Mutating a nanobody against Schizosaccharomyces pombe Cgi121

The target, the EKC/KEOPS complex subunit Cgi121: MILPLFPETQVHVFVYENVSNCAAIHEQLISQNPIYDYAFLDAATILYKKQVYSAIIRALEDRRDEQMKTKTIHSEVILSLSPKTEISSAFRQFSMTKKSKNIVVVKIDSKLTEEEEFERLDKLVEGNRVEFSDEELQKLIDFKVLKKNYKLDPSTLENPLASILSSIALRGYS

The starting nanobody: QVQLVESGGGLVQAGGSLRLSCAASGRTFSDYTMAWFRRAPGKEREFVAAITTSGDSTFYTDSVKGRFTISRDHAKNTVSLQMNSLRPEDTAVYYCAAESYDFGTPSEYDYWGQGTRVTVSA

This is the structural model for those sequences.
């Protein structure tokens, strides 16, 4: 997929449920295996497609404007999901851990079609791919985690999208 | 910032043991994932072992699993690599490294020591 404001940047997003090898993936990340150069997110923290796209757009804007706080675009996506600027908090809150069961995987600057990137990723992730859709994401979310991560109260939990997107867009201006 | 200083390298015969140590100074040691990397002559630097901030998890490259043990001591601000059953192919300069956040992308180790040489003779 190509975002209109970033016509030279190909982005792919995949969702996996019932992942059995998050600990093995985590090991590969710690050892800097370049084959694993993705952003691996815990699906328990992601409710909407627009949540992910807003974080991607924010990361790409910060790269364009030379305002990135992390070293890679994939790490910047993870930071950009957070309403706060603290890098370590963002990673603890949104990243896949060895205990995660469902994941969202983001590839930015892909030189592959979606089908080709999927074939590569499917060799790395032991789980069931599902559609990247609000319908599937809503099955995987943990609302207690969502409420905590974005400081949502009961009135915003009925319509949390605007509050979440504002938190991502306005980070650092409040 | 953290500064890292390795020690404990040297010459050892195959089958022998060495214990490497990495002393950390500067800001809070407990905020960092600590790792050992090595560079053999004519090769690129490769991952050896890592230990998470809490010490709950350790990771090893396949060629050292069962032979090497990484540990950390928060009171002394040190990370250690106990190397047993050493082989000539373990000959390398060993580097201590630190990363300040744990993660959903390939790790970025920001802080590095100068390295300590390990030579394993046949």
């Amino acid at each position: 997929m190509i975002l209109p404001l970033f016509p030279e940047t190909q982005v792919h997003v995949f969702v996996y449920e019932n992942v059995s090898n998050c600990a093995a993936i985590h090991e590969q990340l710690i050892s800097q295996n370049p084959i694993y150069d993705y952003a691996f997110l815990d699906a328990a923290t992601i409710l909407y497609k627009k949540q992910v796209y807003s974080a991607i757009i924010r990361a790409l804007e910060d790269r364009r404007d030379e305002q990135m706080k992390t070293k890679t675009i994939h790490s910047e996506v993870i930071l950009s999901l957070s309403p706060k600027t603290e890098i370590s908090s963002a990673f603890r809150q949104f990243s896949m851990t060895k205990k995660s069961k469902n994941i969202v995987v983001v590839k930015i600057d892909s030189k592959l079609t979606e089908e080709e990137e999927f074939e590569r990723l499917d060799k790395l992730v032991e789980g069931n791919r599902v559609e990247f859709s609000d319908e599937e994401l809503q099955k995987l979310i943990d609302f207690k985690v969502l409420k905590k991560n974005y400081k949502l109260d009961p009135s915003t939990l009925e319509n949390p999208l605007a509050s979440i997107l504002s938190s991502i867009a306005l980070r650092g201006y409040s | 910032q953290v500064q890292l200083v390795e020690s404990g390298g040297g010459l050892v015969q195959a089958g022998g043991s060495l214990r490497l140590s990495c002393a950390a100074s500067g800001r809070t040691f407990s905020d960092y994932t600590m790792a050992w990397f090595r560079r053999a002559p004519g090769k690129e630097r490769e991952f050896v072992a890592a230990i998470t901030t809490s010490g709950d998890s350790t990771f090893y490259t396949d060629s050292v699993k069962g032979r090497f043990t990484i540990s950390r001591d928060h009171a002394k601000n040190t990370v250690s690599l106990q190397m047993n059953s050493l082989r000539p192919e373990d000959t390398a300069v060993y580097y201590c490294a630190a990363e300040s956040y744990d993660f959903g992308t390939p790790s970025e180790y920001d802080y590095w020591g100068q390295g300590t040489r390990v030579t394993v003779s046949a």

All structures and binding effects described here were computed, not measured. Residues are numbered sequentially along each chain, not by an antibody scheme.

The site comprised the target's helix bearing His26 to Ser31, the strand at Ala39 and Phe40, the loop around Lys71, and the stretch from Ile87 to Lys98. The nanobody's CDR3 supplied most contacts, with Gly104 and Ser107 making main-chain hydrogen bonds to the target's Phe40 and Leu29. Phe59 of CDR2 lay against the helix, and framework Lys65 paired with target Glu27.

1. Mutating Arg27 to Phe, Thr53 to Asp, Ser57 to Asp, Ser107 to Thr and Glu108 to Gln was predicted to improve binding. Asp57 turned a hydrogen bond with the target's Lys98 into a salt bridge, and Thr107 kept serine's contacts while adding a hydrogen bond to the backbone of target Leu29. Gln108 stayed against target Lys71 and Thr72 but lost glutamate's hydrogen bonds. Asp53 only grazed target Arg92, and position 27 made no lasting contact. The gains at 57 and 107 plausibly outweighed the loss, though neither was isolated. This became the parent sequence.

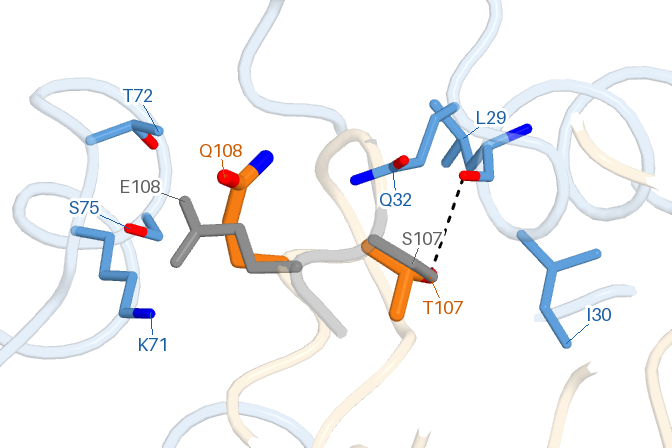
Ser107 to Thr and Glu108 to Gln near target Leu29, Ile30, Lys71 and Thr72, with old side chains gray, new ones orange and target residues blue. Each close-up shows one of several predicted models, with close polar atoms joined by dashes; only those that persist from model to model count as bonds in the text.

2. Asp53 to Trp with Ser54 to Glu left predicted binding about the same. The indole rested on the target's Arg92, which also gained a salt bridge from binder Asp31, while Glu54 found no partner. Contact with target Ile30 shifted from the binder's Thr33 and Ala50 to Phe47. The parent sequence was kept.

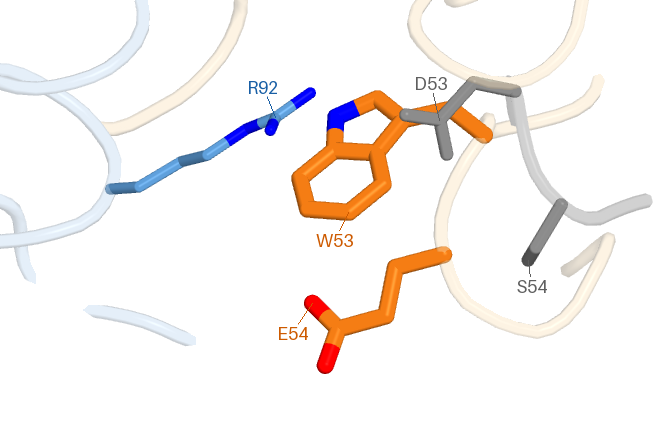
Asp53 to Trp and Ser54 to Glu, with target Arg92.

3. Phe103 to Trp, alone, was strongly disfavored by the calculation. Phenylalanine had lain against the target's Phe91 and Arg92, its backbone hydrogen-bonded to Ser95. The mutant could not be placed reliably; perhaps this version of CDR3 could not accommodate the larger ring.

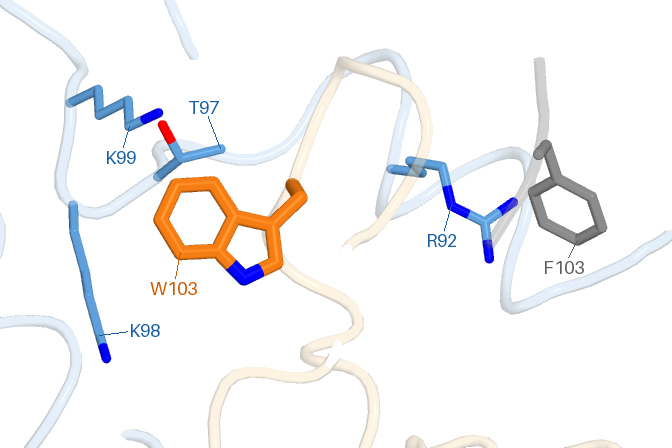
Phe103 to Trp, with the old binder laid onto the new pose, near target Arg92, Thr97 and Lys98.

4. With Gly104 to Ile, the modelled interaction got much weaker. Glycine had bonded backbone to backbone with the target's Phe40, and no dependable complex emerged for the mutant. Such a close approach to the strand probably left no room for a branched side chain.

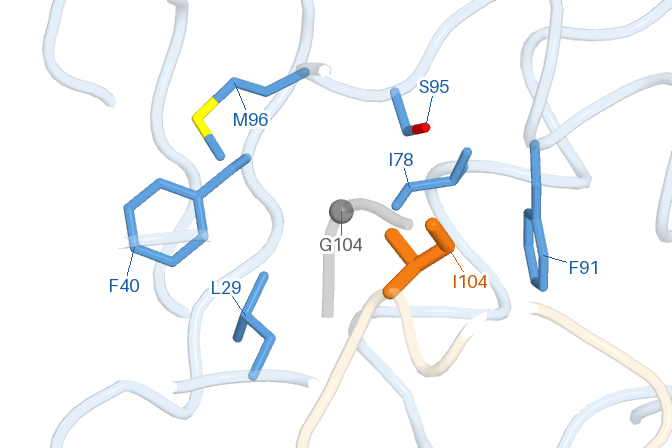
Gly104 to Ile among target Leu29, Phe40, Ile78 and Phe91.

5. Asp31 to Glu with Phe103 to Trp came out behind in the prediction. Trp103 exchanged phenylalanine's contacts for the target's His26, Thr97 and Lys98, and binder Asp102 replaced Tyr101 against target Phe91, plausibly a poor trade for an aromatic surface. Position 31 had no stable contact before or after.

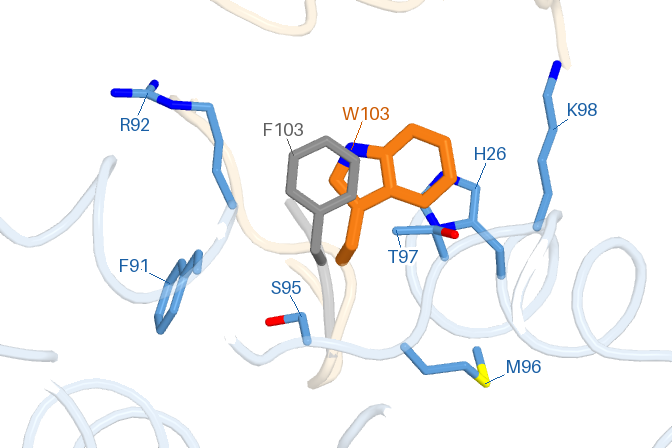
Phe103 to Trp, with target His26, Phe91, Thr97 and Lys98.

6. Glu99 to Ala with Gln108 to Glu was strongly favored by the calculation. Where glutamine had merely leaned on the loop, the restored glutamate hydrogen-bonded to the backbone of the target's Lys71 and Thr72 and to the side chains of Thr72 and Ser75. Backbone amides and hydroxyls are good partners for a carboxylate. The binder's Asp102 and Tyr109 also gained hydrogen bonds to target His26 and Lys71, respectively. Position 99 had no steady partner, but removing its charge may have helped CDR3 settle. Both mutations entered the parent sequence, their contributions unseparated.

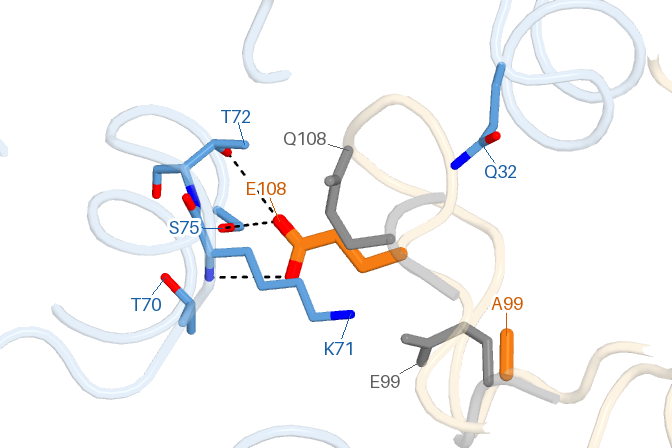
Gln108 to Glu and Glu99 to Ala, with target Lys71, Thr72 and Ser75.

7. Asp53 to Trp, Ser54 to Glu and Ala99 to His were together predicted to be very damaging. Trp53 reached the target's Arg92, but the binder's Asp102 and Tyr109 lost backbone hydrogen bonds to target His26 and Lys71. Since the first two mutations had been neutral in trial 2, suspicion fell on His99, which did not engage the target but may have crowded CDR3.

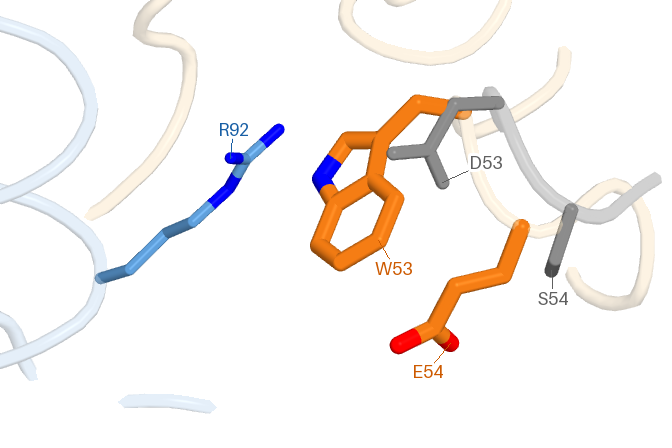
Asp53 to Trp and Ser54 to Glu, shown with target Arg92.

8. Thr33 to Pro, Asp53 to Trp and Ser54 to Glu came out far behind in the prediction. Threonine had sat against the target's Ile30, which proline only brushed. Binder Phe37 lost target Gln32, and binder Tyr109 its bond to Lys71; new contacts with target Arg92 did not compensate. Proline, which restricts the backbone and lacks an amide hydrogen, was the likeliest cause.

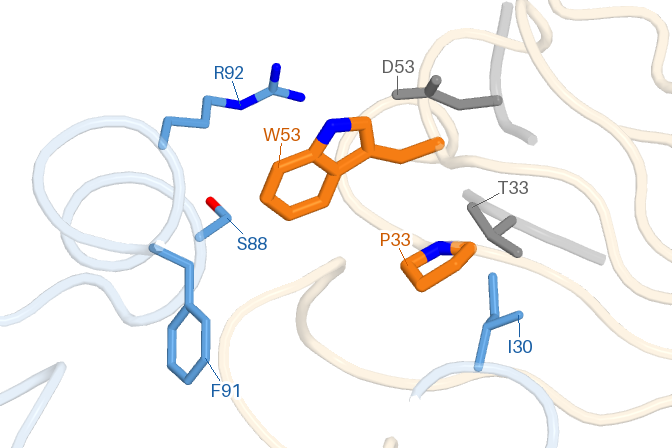
Asp53 to Trp and Thr33 to Pro, with target Ile30 and Arg92.

9. Tyr101 to Trp with Phe103 to Met was predicted to be tolerated, without gain. Trp101 kept the target's Phe91 and traded Ile87 for Ser88. Phe103 by now lay against target His26 and Thr97; flexible methionine held both and added Met96. Binder Thr107 lost target Ile30, and Glu108 a hydrogen bond to target Thr72. The parent sequence stood.

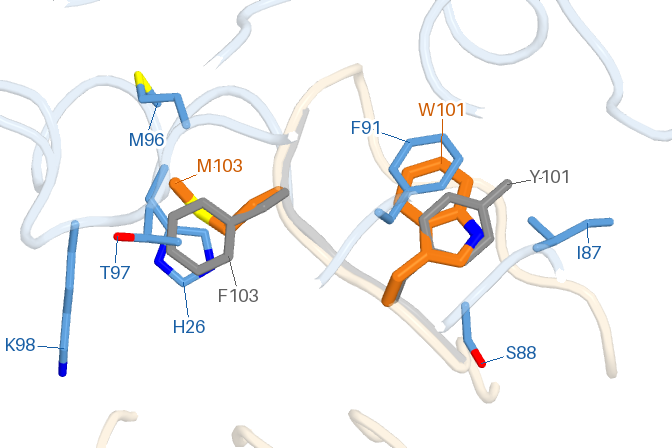
Phe103 to Met and Tyr101 to Trp, with target His26, Phe91 and Met96.

10. Asp31 to Glu, Phe103 to Trp and Thr107 to Val left the modelled interaction essentially unchanged. Trp103 added the target's Cys22, Met96 and Lys98, while Glu31 made no stable contact. Val107 preserved the main-chain bonds but lacked the hydroxyl that had bonded to target Leu29, and the binder's Asp102 and Tyr109 also lost hydrogen bonds. Gains and losses may have cancelled, and nothing was carried forward.

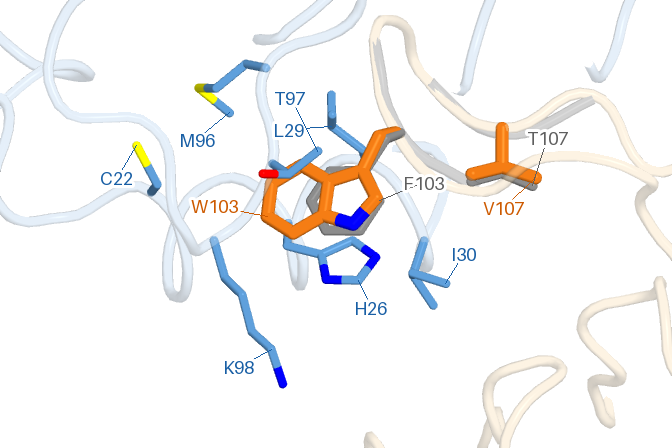
Phe103 to Trp and Thr107 to Val, with target Cys22, His26, Leu29 and Ile30.

11. The calculation neither favored nor disfavored the combination of Asp53 to Trp, Ser54 to Glu and Phe103 to Trp. Trp103 again spanned the target's Cys22, His26 and Met96 through Lys98, while positions 53 and 54 found no lasting partner. The broader contact brought no net benefit, and the parent sequence remained.

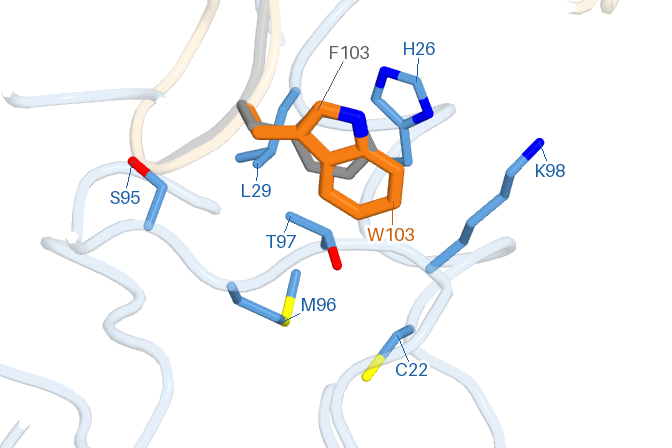
Phe103 to Trp among target Cys22, His26, Met96 and Lys98.

12. Asp53 to Tyr with Phe103 to Trp was predicted to be advantageous, and became the parent sequence. Trp103 kept phenylalanine's contacts with the target's His26 and Thr97 and added Cys22, Met96 and Lys98. It had done the same in trials 10 and 11, however, and Tyr53 did not engage the target, so the contacts did not explain why this pair did better.

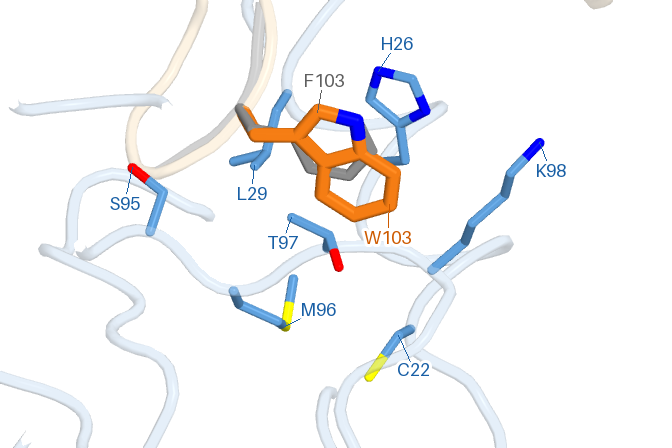
Phe103 to Trp, with target Cys22, His26, Thr97 and Lys98.

13. Tyr101 to Val with Gly104 to Ile was predicted to impair binding severely. Tyrosine had covered the target's Ile87 and Phe91, glycine had bonded to Phe40, and the mutant had no trustworthy placement. Given trial 4, Ile104 may have been enough, leaving valine's effect unknown.

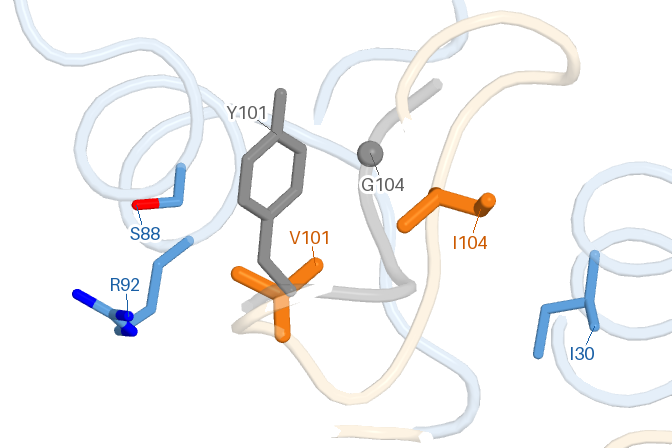
Gly104 to Ile and Tyr101 to Val, with the old binder laid onto the new pose, near target Ile30, Ser88 and Arg92.

14. Phe59 to Arg made the modelled interaction far weaker. The ring had lain across the target's His26, Glu27 and Ile30, and the mutant's binding mode was uncertain. Although arginine could in principle pair with Glu27, this helix face apparently preferred a flat, nonpolar partner.

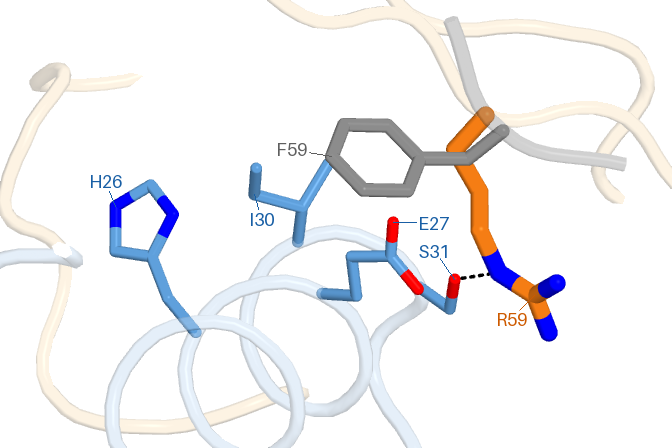
Phe59 to Arg, with target His26, Glu27 and Ile30.

The best design came from trial 12 and was far ahead of the start in the prediction. It carried Arg27 to Phe, Thr53 to Tyr, Ser57 to Asp, Glu99 to Ala, Phe103 to Trp and Ser107 to Thr.

Its sequence: QVQLVESGGGLVQAGGSLRLSCAASGFTFSDYTMAWFRRAPGKEREFVAAITYSGDDTFYTDSVKGRFTISRDHAKNTVSLQMNSLRPEDTAVYYCAAASYDWGTPTEYDYWGQGTRVTVSA

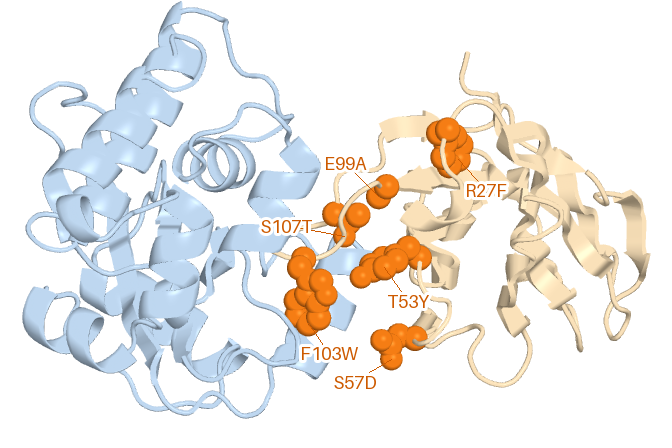
The final complex, with the target pale blue, the binder pale orange and side chains differing from the start as orange spheres.

For this target, the predictions favored a CDR3 held close by hydrogen bonds: glycine at 104 against target Phe40, threonine at 107 beside Leu29, and glutamate at 108 facing Lys71, Thr72 and Ser75, accompanied by a small residue at binder position 99. They favored aromatics at binder positions 59 and 101, and the best design placed an aspartate opposite target Lys98. Position 103 accepted large hydrophobic side chains, though tryptophan was tolerated only once Ala99 and Glu108 were present. Extra contact with target Arg92 brought no evident benefit. The calculation disfavored bulk at 104 and arginine at 59, and probably histidine at 99 and proline at 33.